Designing a minibinder against holo-[acyl-carrier-protein] synthase

The target is holo-[acyl-carrier-protein] synthase from Mollicutes.

Target sequence: MINNVGIDIVENKRIKLKKEFIIKVLSTNEIQTFNTKTKKQKKEFLAGRWAVKEAIIKTLDQAISMNKIDIEYVNQKPVIQNKELQNILISISHEKKYAIGIALKQSDNK

Starting minibinder sequence: SETTPRELLRLFEAAYAAIPPGFRTPGMRRRIRNAIAYLRELRDGGEPLTDAYGERVLSLAQSPPN

In silico complex, binder last:
């Protein structure tokens, strides 16, 4: 059963490609992927990761730094790699101007 | 304190409405409208938001990887 939800929207124009912001949002693994992108792709990538990490955090009882959340695409779907967060299912929807992040937290009881 | 299809539907509708109509691409409109339509069916059927239904909503909303 789904027992919590987070949704967040990021407008791509709000993204500033400053080091301080990048290291606040992205995990070390995600920075490696980010560094392979063009400037336009970097803004889109960062907007998507910001939106979905804000959505993830809304499902949690305790604060966690966004850069501690590690996301990788597995079989064309975004998946949280952190073992403690694997009961959270996510989706990222990218468009030209906006990114939408969606997080659904599964019940701890199976 | 379960999340219901009604609650998730309200959040999707609010998120979609926050994007100006001129910035909604055909792909975004289709994906988000499909997710909304599915959630409305679940709400109208009195369904709980099961893990399987939640996964379906995410699949409908998912865009290709960047």
């Amino acid at each position: 059963m789904i027992n919590n939800v987070g949704i967040d929207i990021v407008e791509n124009k709000r993204i500033k490609l400053k080091k301080e912001f990048i290291i606040k949002v992205l995990s070390t693994n995600e920075i490696q992927t980010f560094n392979t992108k063009t400037k336009k792709q970097k803004k889109e990538f960062l907007a998507g990761r910001w939106a979905v990490k804000e959505a993830i955090i809304k499902t949690l009882d305790q604060a966690i730094s966004m850069n501690k959340i590690d996301i990788e695409y597995v079989n064309q779907k975004p998946v949280i790699q952190n073992k403690e967060l694997q009961n959270i299912l996510i989706s990222i929807s990218h468009e030209k101007k906006y990114a939408i992040g969606i997080a659904l937290k599964q019940s701890d009881n199976k | 304190s379960e999340t219901t299809p009604r609650e998730l539907l309200r959040l999707f509708e609010a998120a979609y409405a926050a994007i100006p109509p001129g910035f909604r691409t055909p792909g975004m409109r289709r994906r988000i409208r499909n997710a909304i339509a599915y959630l409305r069916e679940l709400r109208d059927g009195g369904e709980p938001l099961t893990d399987a239904y939640g996964e379906r909503v995410l699949s409908l909303a998912q865009s290709p990887p960047n």

All structures and binding effects described here are computed, and none is measured.

The first design carries Gly54Val, in the binder's third helix, and predicted binding is greatly reduced. The original glycine only grazes target Ile2 and Leu104, while the valine version cannot be placed on the target with confidence. A branched side chain may simply lack room here. The starting sequence remains the current lead.

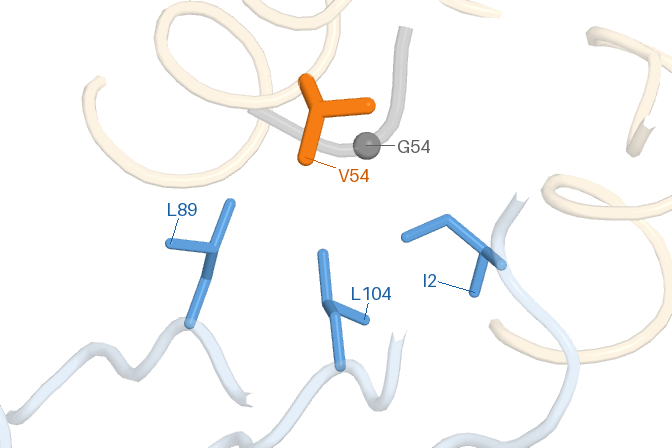
Gly54Val beside target Ile2, Leu89 and Leu104, with the old residue in gray, the new one in orange and the target's residues in blue. Here and below, any dashes link polar atoms that lie close in one sampled model; the text goes by what most predictions agree on, which may be fewer bonds.

Leu58Phe, in the same helix, is strongly disfavored by the calculation. The leucine nestles among target Leu89, Ile90, Ser91, Ile102 and Leu104, and its backbone hydrogen-bonds to Ser91. With phenylalanine, no reliable binding arrangement emerges. Both residues are hydrophobic, so the likely difficulty is fitting a larger, flat ring into this patch.

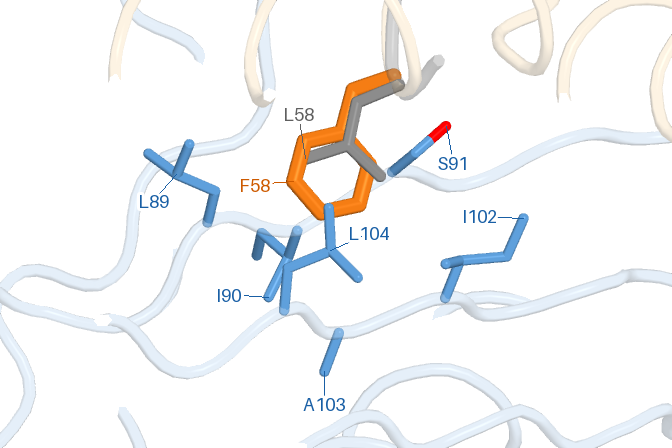
Leu58Phe with target Leu89, Ile90, Ser91, Ile102, Ala103 and Leu104.

With Ala15Pro, in the first helix, the modelled interaction gets weaker. Alanine rests against target Ile9, but proline keeps no consistent contact, and binder Ile19 also loses touch with target Ile100. Proline cannot donate the backbone hydrogen bond that a helix uses, so it probably distorts this stretch.

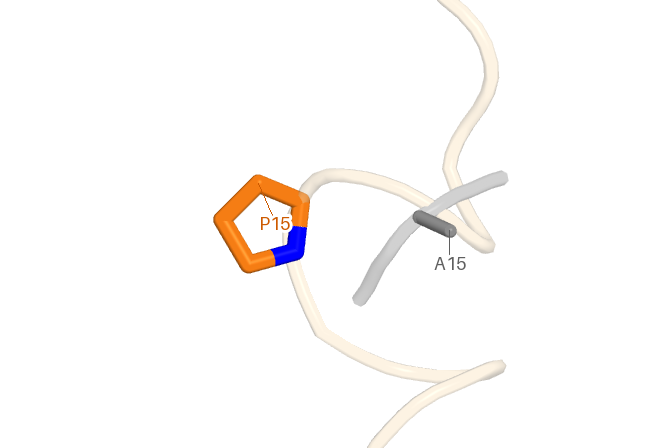
Ala15Pro, with the old binder laid onto the new pose and no target residue near enough to draw.

Leu49Ile, in the loop before the third helix, is predicted to impair binding. The leucine lies against target Ile2, and the two backbones are hydrogen-bonded. Isoleucine has the same size but branches closer to the backbone, which might disturb that pairing. The mutant's position on the target is too uncertain to confirm this.

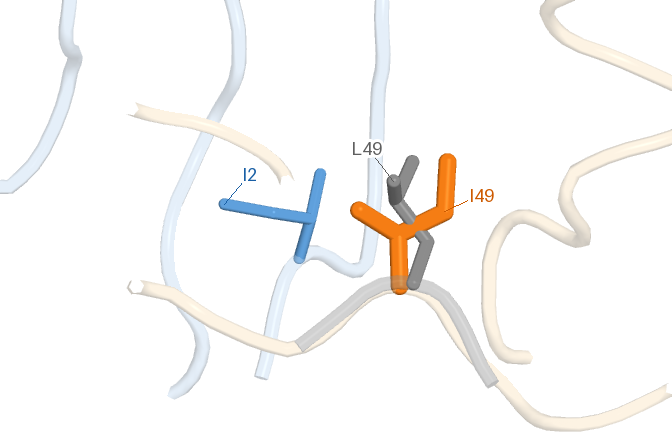
Leu49Ile next to target Ile2.

The design with Glu55Pro shows a large drop in predicted binding. Glutamate, in the third helix, leans on target Leu89, and the proline version yields no trustworthy model of the complex. The loss may owe less to that contact than to a kink in the helix that also carries binder Asp51 and Leu58.

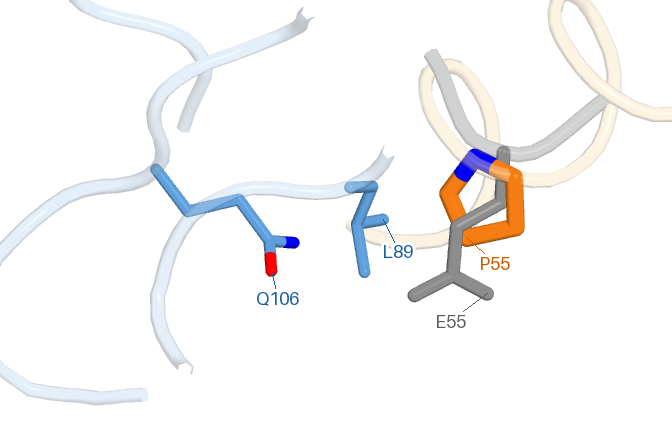
Glu55Pro with target Leu89 and Gln106.

Phe12Val weakens the modelled interaction. From the first helix, the phenylalanine ring reaches target Ile7 and Ile102, both hydrophobic strand residues. Valine is probably too short to cover them, although the calculation does not settle on a position for this mutant.

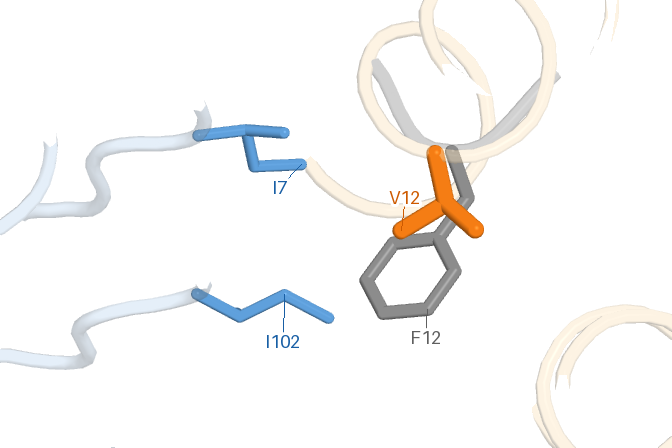
Phe12Val with target Ile7 and Ile102.

Gly27Asp, near the start of the second helix, is predicted to improve binding. Glycine and aspartate both make only glancing contact with target Glu95, and elsewhere binder Ser63 gains a contact with target His94. A negative charge beside a glutamate is no obvious advantage, so the explanation may lie within the binder: aspartate suits the first turn of a helix and is less flexible than glycine. This design becomes the current lead.

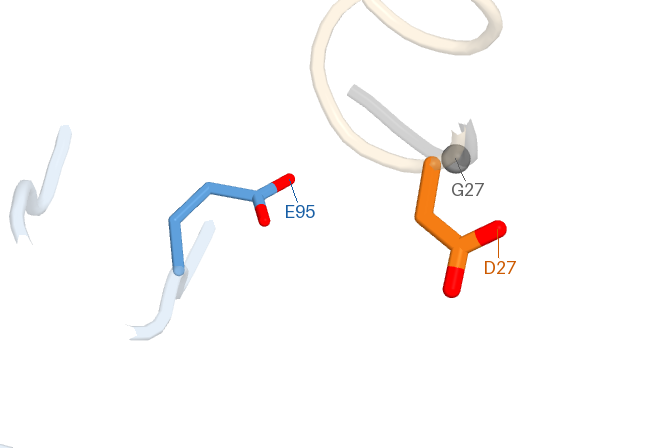
Gly27Asp near target Glu95.

Gly54Ala, added to that lead, sharply reduces predicted binding. Where glycine just brushes target Leu104, the new methyl group meets target Ile2. Binder Thr3 meanwhile loses its hydrogen bond to the backbone of target Asn4, binder Pro48 leaves target Met1, and binder Leu49 loses its backbone pairing with Ile2. Together with the valine result, this suggests that even a small side chain crowds the target's N-terminal segment.

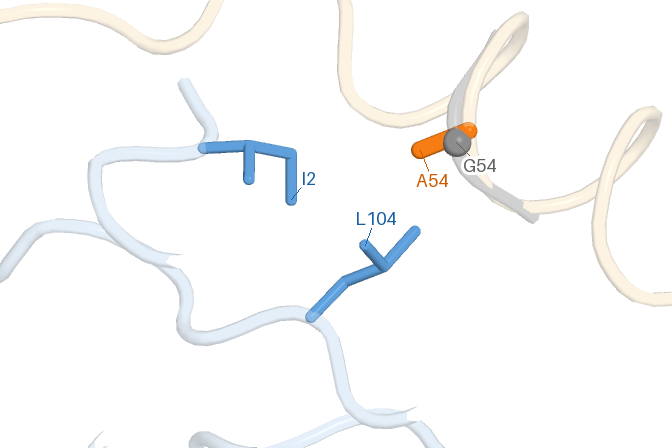
Gly54Ala with target Ile2 and Leu104.

At the binder's C-terminus, Asn66Gln is disfavored by the calculation. Glutamine keeps the backbone hydrogen bond to target Lys37 and still touches target His94, but it lacks asparagine's hydrogen bond to that histidine. Binder Ser63 also stops resting against His94. The extra methylene may carry the amide past its partner.

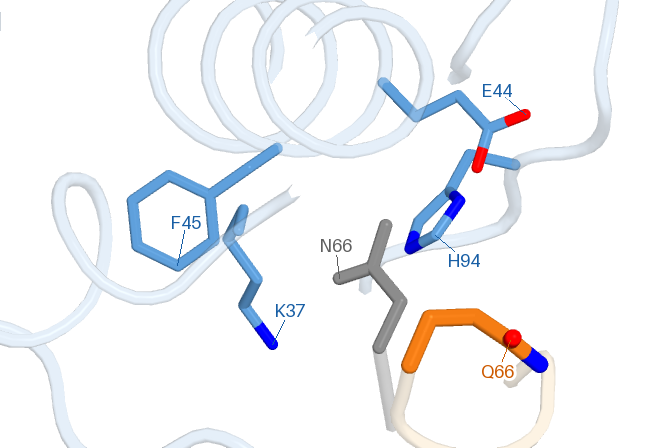
Asn66Gln among target Lys37, Glu44, Phe45 and His94.

With Leu60Ile, in the third helix, the modelled interaction gets much weaker. Neither residue makes a lasting contact with the target, so the contacts do not explain the result. Isoleucine is less suited to helices than leucine and could upset the binder's own structure.

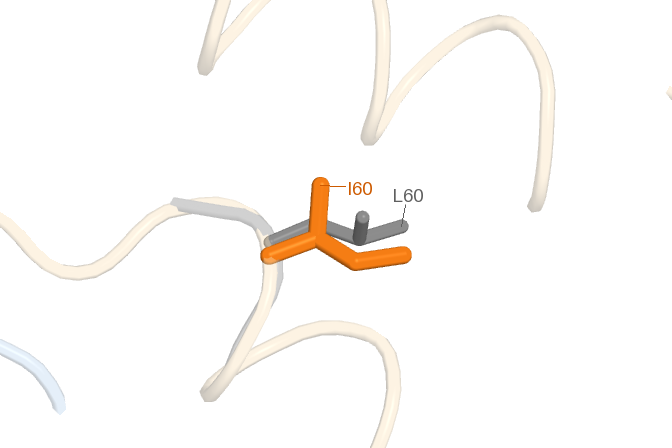
Leu60Ile, with no target residue near enough to draw.

Asp27Glu reduces predicted binding. Like the aspartate, glutamate only skims target Glu95, and the contact between binder Ser63 and target His94 disappears. Since the charge is the same, the benefit of aspartate seems to depend on its shorter shape, perhaps through its fit at the start of the helix. Asp27 stays in the current lead.

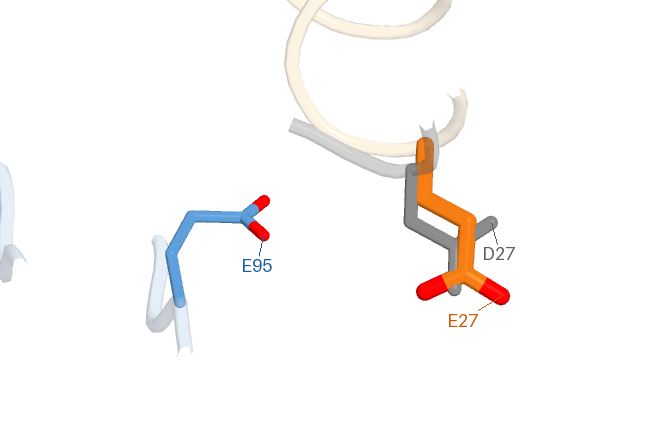
Asp27Glu near target Glu95.

Ile32Gly, in the second helix, is predicted to impair binding. Isoleucine touches target Ile100, and glycine has no side chain to replace it. Binder Met28 also leaves Ile100, binder Arg31 loses a hydrogen bond to target Ser93, and binder Ser63 loses its contact with target His94. New contacts from binder Tyr16 to Ile100 and from binder Thr25 to target Lys96 evidently do not compensate. Glycine probably both leaves a cavity and loosens the helix.

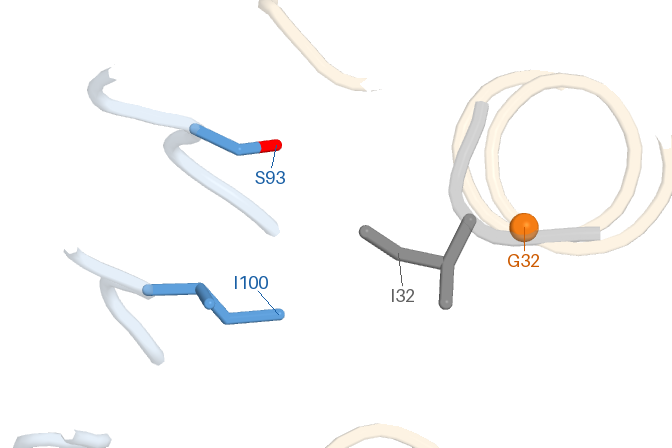
Ile32Gly with target Ser93 and Ile100.

Thr50Gly greatly reduces predicted binding. The threonine sits in the loop leading into the third helix and touches target Met1. With glycine, the binder's placement becomes unreliable. Threonine often caps the start of a helix, so the mutation may remove structural support along with the contact.

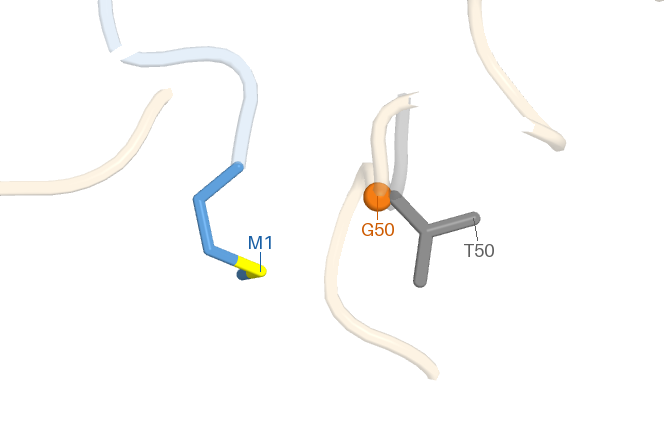
Thr50Gly beside target Met1.

The calculation disfavors Ile19Val, in the loop after the first helix. Isoleucine spans target Ile9, Tyr98 and Ile100, whereas valine reaches only Tyr98. The contact of binder Ser63 with target His94 is also lost. Valine is just one carbon smaller, but that reach appears to matter on this hydrophobic surface. The current lead keeps both Thr50 and Ile19.

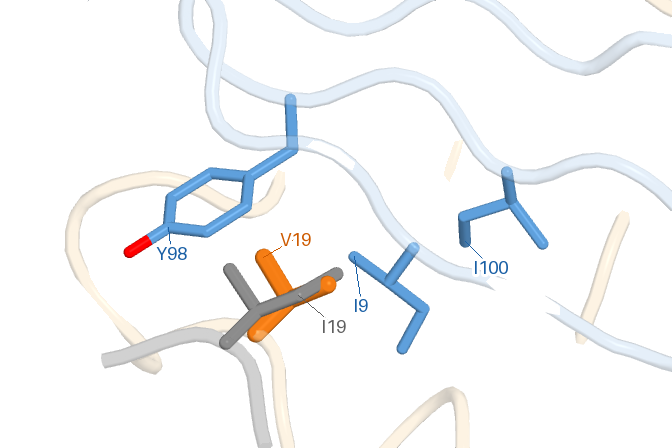
Ile19Val with target Ile9, Tyr98 and Ile100.

With Ala61Met, at the end of the third helix, the modelled interaction gets much stronger. The backbone hydrogen bond to target Ser93 persists, and the longer side chain now reaches target Ile102. Flexible, nonpolar methionine plausibly fills space that alanine leaves empty. The gain comes even though binder Met28 and Ile32 lose contact with target Ile100 and binder Arg31 loses its hydrogen bond to Ser93. The current lead now carries Gly27Asp/Ala61Met.

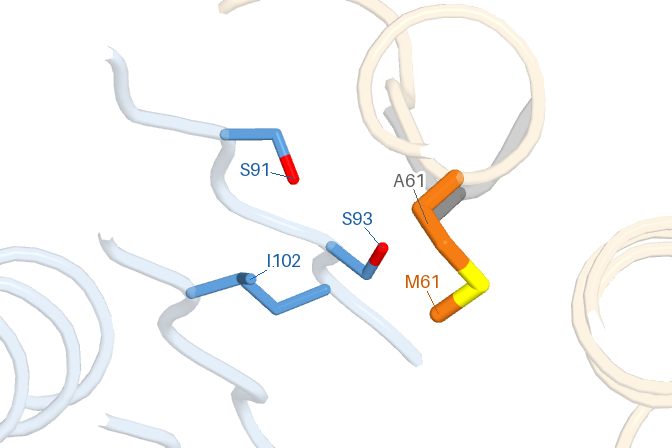
Ala61Met with target Ser91, Ser93 and Ile102.

Pro26Arg, at the start of the second helix, is favored by the calculation. Proline has no regular contact with the target, and arginine comes only lightly against target Glu95. The preceding binder loop rearranges: Arg24 meets target Lys97 and Thr25 meets Lys97 and Tyr98, while Phe23 leaves both and Thr25 gives up its hydrogen bond to Glu95. The gain may reflect this shift or a general attraction between opposite charges, though no salt bridge from Arg26 is seen. The current lead becomes Pro26Arg/Gly27Asp/Ala61Met.

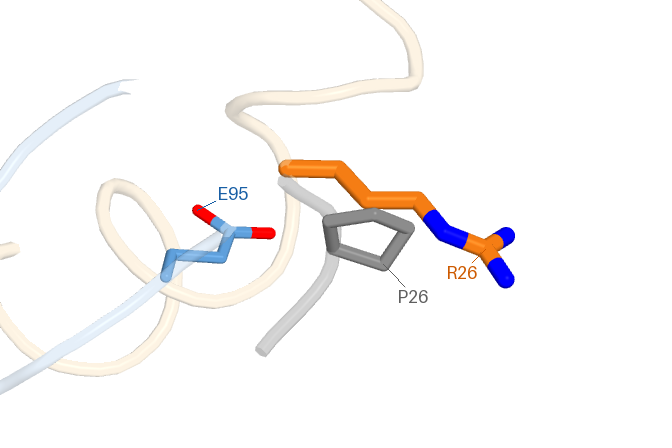
Pro26Arg near target Glu95, with the old binder laid onto the new pose.

When Asn66Gln is made in this lead, predicted binding is essentially unchanged. Glutamine again keeps the backbone bond to target Lys37 and touches target His94 without hydrogen-bonding to it. This time it also reaches target Glu44, which may offset the loss. Asn66 is retained.

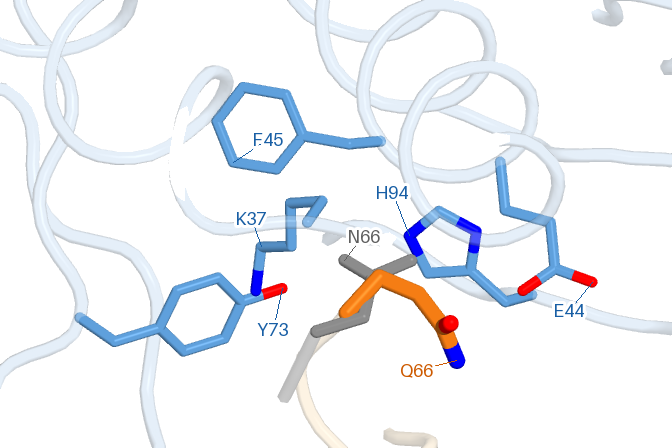
Asn66Gln among target Lys37, Glu44, Phe45, Tyr73 and His94.

Leu58Phe, on the same background, weakens the modelled interaction. The ring touches the same target residues as leucine, but the backbone hydrogen bond to target Ser91 is gone. Binder Thr50 and Asp51 lose contact with target Met1, and binder Glu55 with target Leu89. Binder Glu7, Leu8 and Met61 gain contacts with target Val5, Ile7 and Ser93, respectively. The bulkier ring seems to shift the third helix, consistent with the poor fit inferred earlier.

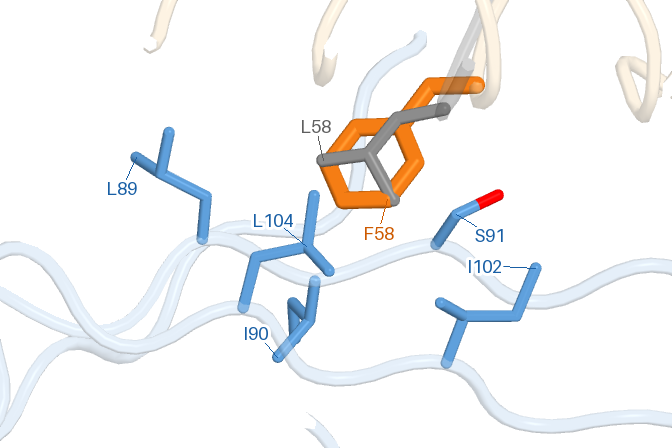
Leu58Phe with target Leu89, Ile90, Ser91, Ile102 and Leu104.

Leu49Ile, made in the current lead, leaves predicted binding about the same. Isoleucine preserves both the contact and the backbone pairing with target Ile2. Binder Ser63 gains a backbone hydrogen bond with target Ile92, while binder Thr3 loses its hydrogen bond to target Asn3 and its contact with target Val5, and binder Ala15 leaves target Ile9. The cost of this mutation evidently depends on the rest of the binder, and Leu49 is kept.

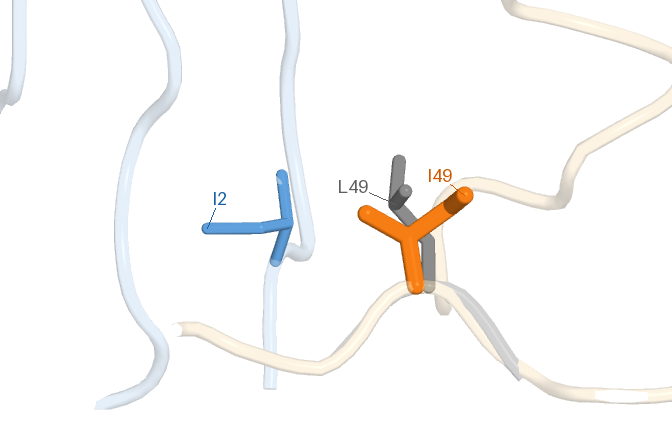
Leu49Ile next to target Ile2.

The best design overall is Pro26Arg/Gly27Asp/Ala61Met, with predicted binding far stronger than at the start and a confidently modelled interface.

Final sequence: SETTPRELLRLFEAAYAAIPPGFRTRDMRRRIRNAIAYLRELRDGGEPLTDAYGERVLSLMQSPPN

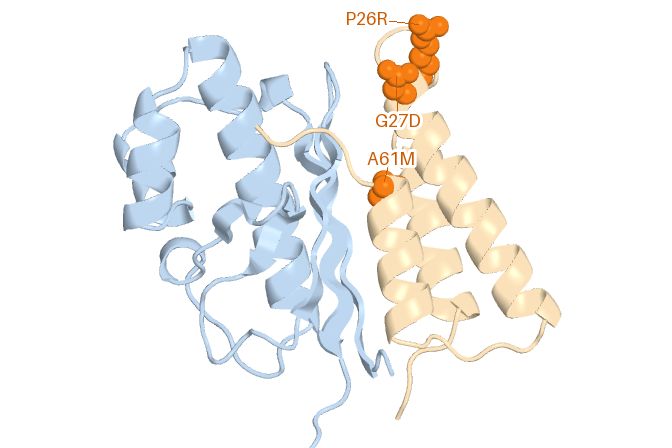
The whole final complex, with the target in pale blue, the binder in pale orange and the side chains that differ from the start as orange spheres.

Against this target, the predictions favor well-fitted hydrophobic side chains over the exposed strands. Binder Leu8, Leu11, Phe12 and Ala15 cover target Val5, Ile7, Ile9, Ile102 and Leu104, and binder Leu58 sits among target Leu89, Ile90, Ser91, Ile102 and Leu104. Methionine at binder position 61, reaching target Ile102, gives the largest predicted gain. Isoleucine is favored over the smaller residues tried at binder positions 19 and 32, which touch target Tyr98 and Ile100, respectively, in the final model.

At the edges, the predictions favor keeping binder Leu49, Thr50 and Asp51 against target Met1 and Ile2, with glycine at binder position 54 apparently leaving room for that segment. Near target Glu95, they favor arginine at binder position 26 and aspartate at 27. Binder Asn66 supplies a hydrogen bond to target His94, and glutamine at best matches it in predicted binding. The calculations disfavor proline at helical positions 15 and 55, alanine or valine at 54, phenylalanine at 58, smaller residues at 12, 19, 32 and 50, and isoleucine at 60, even though that last position makes no steady contact with the target.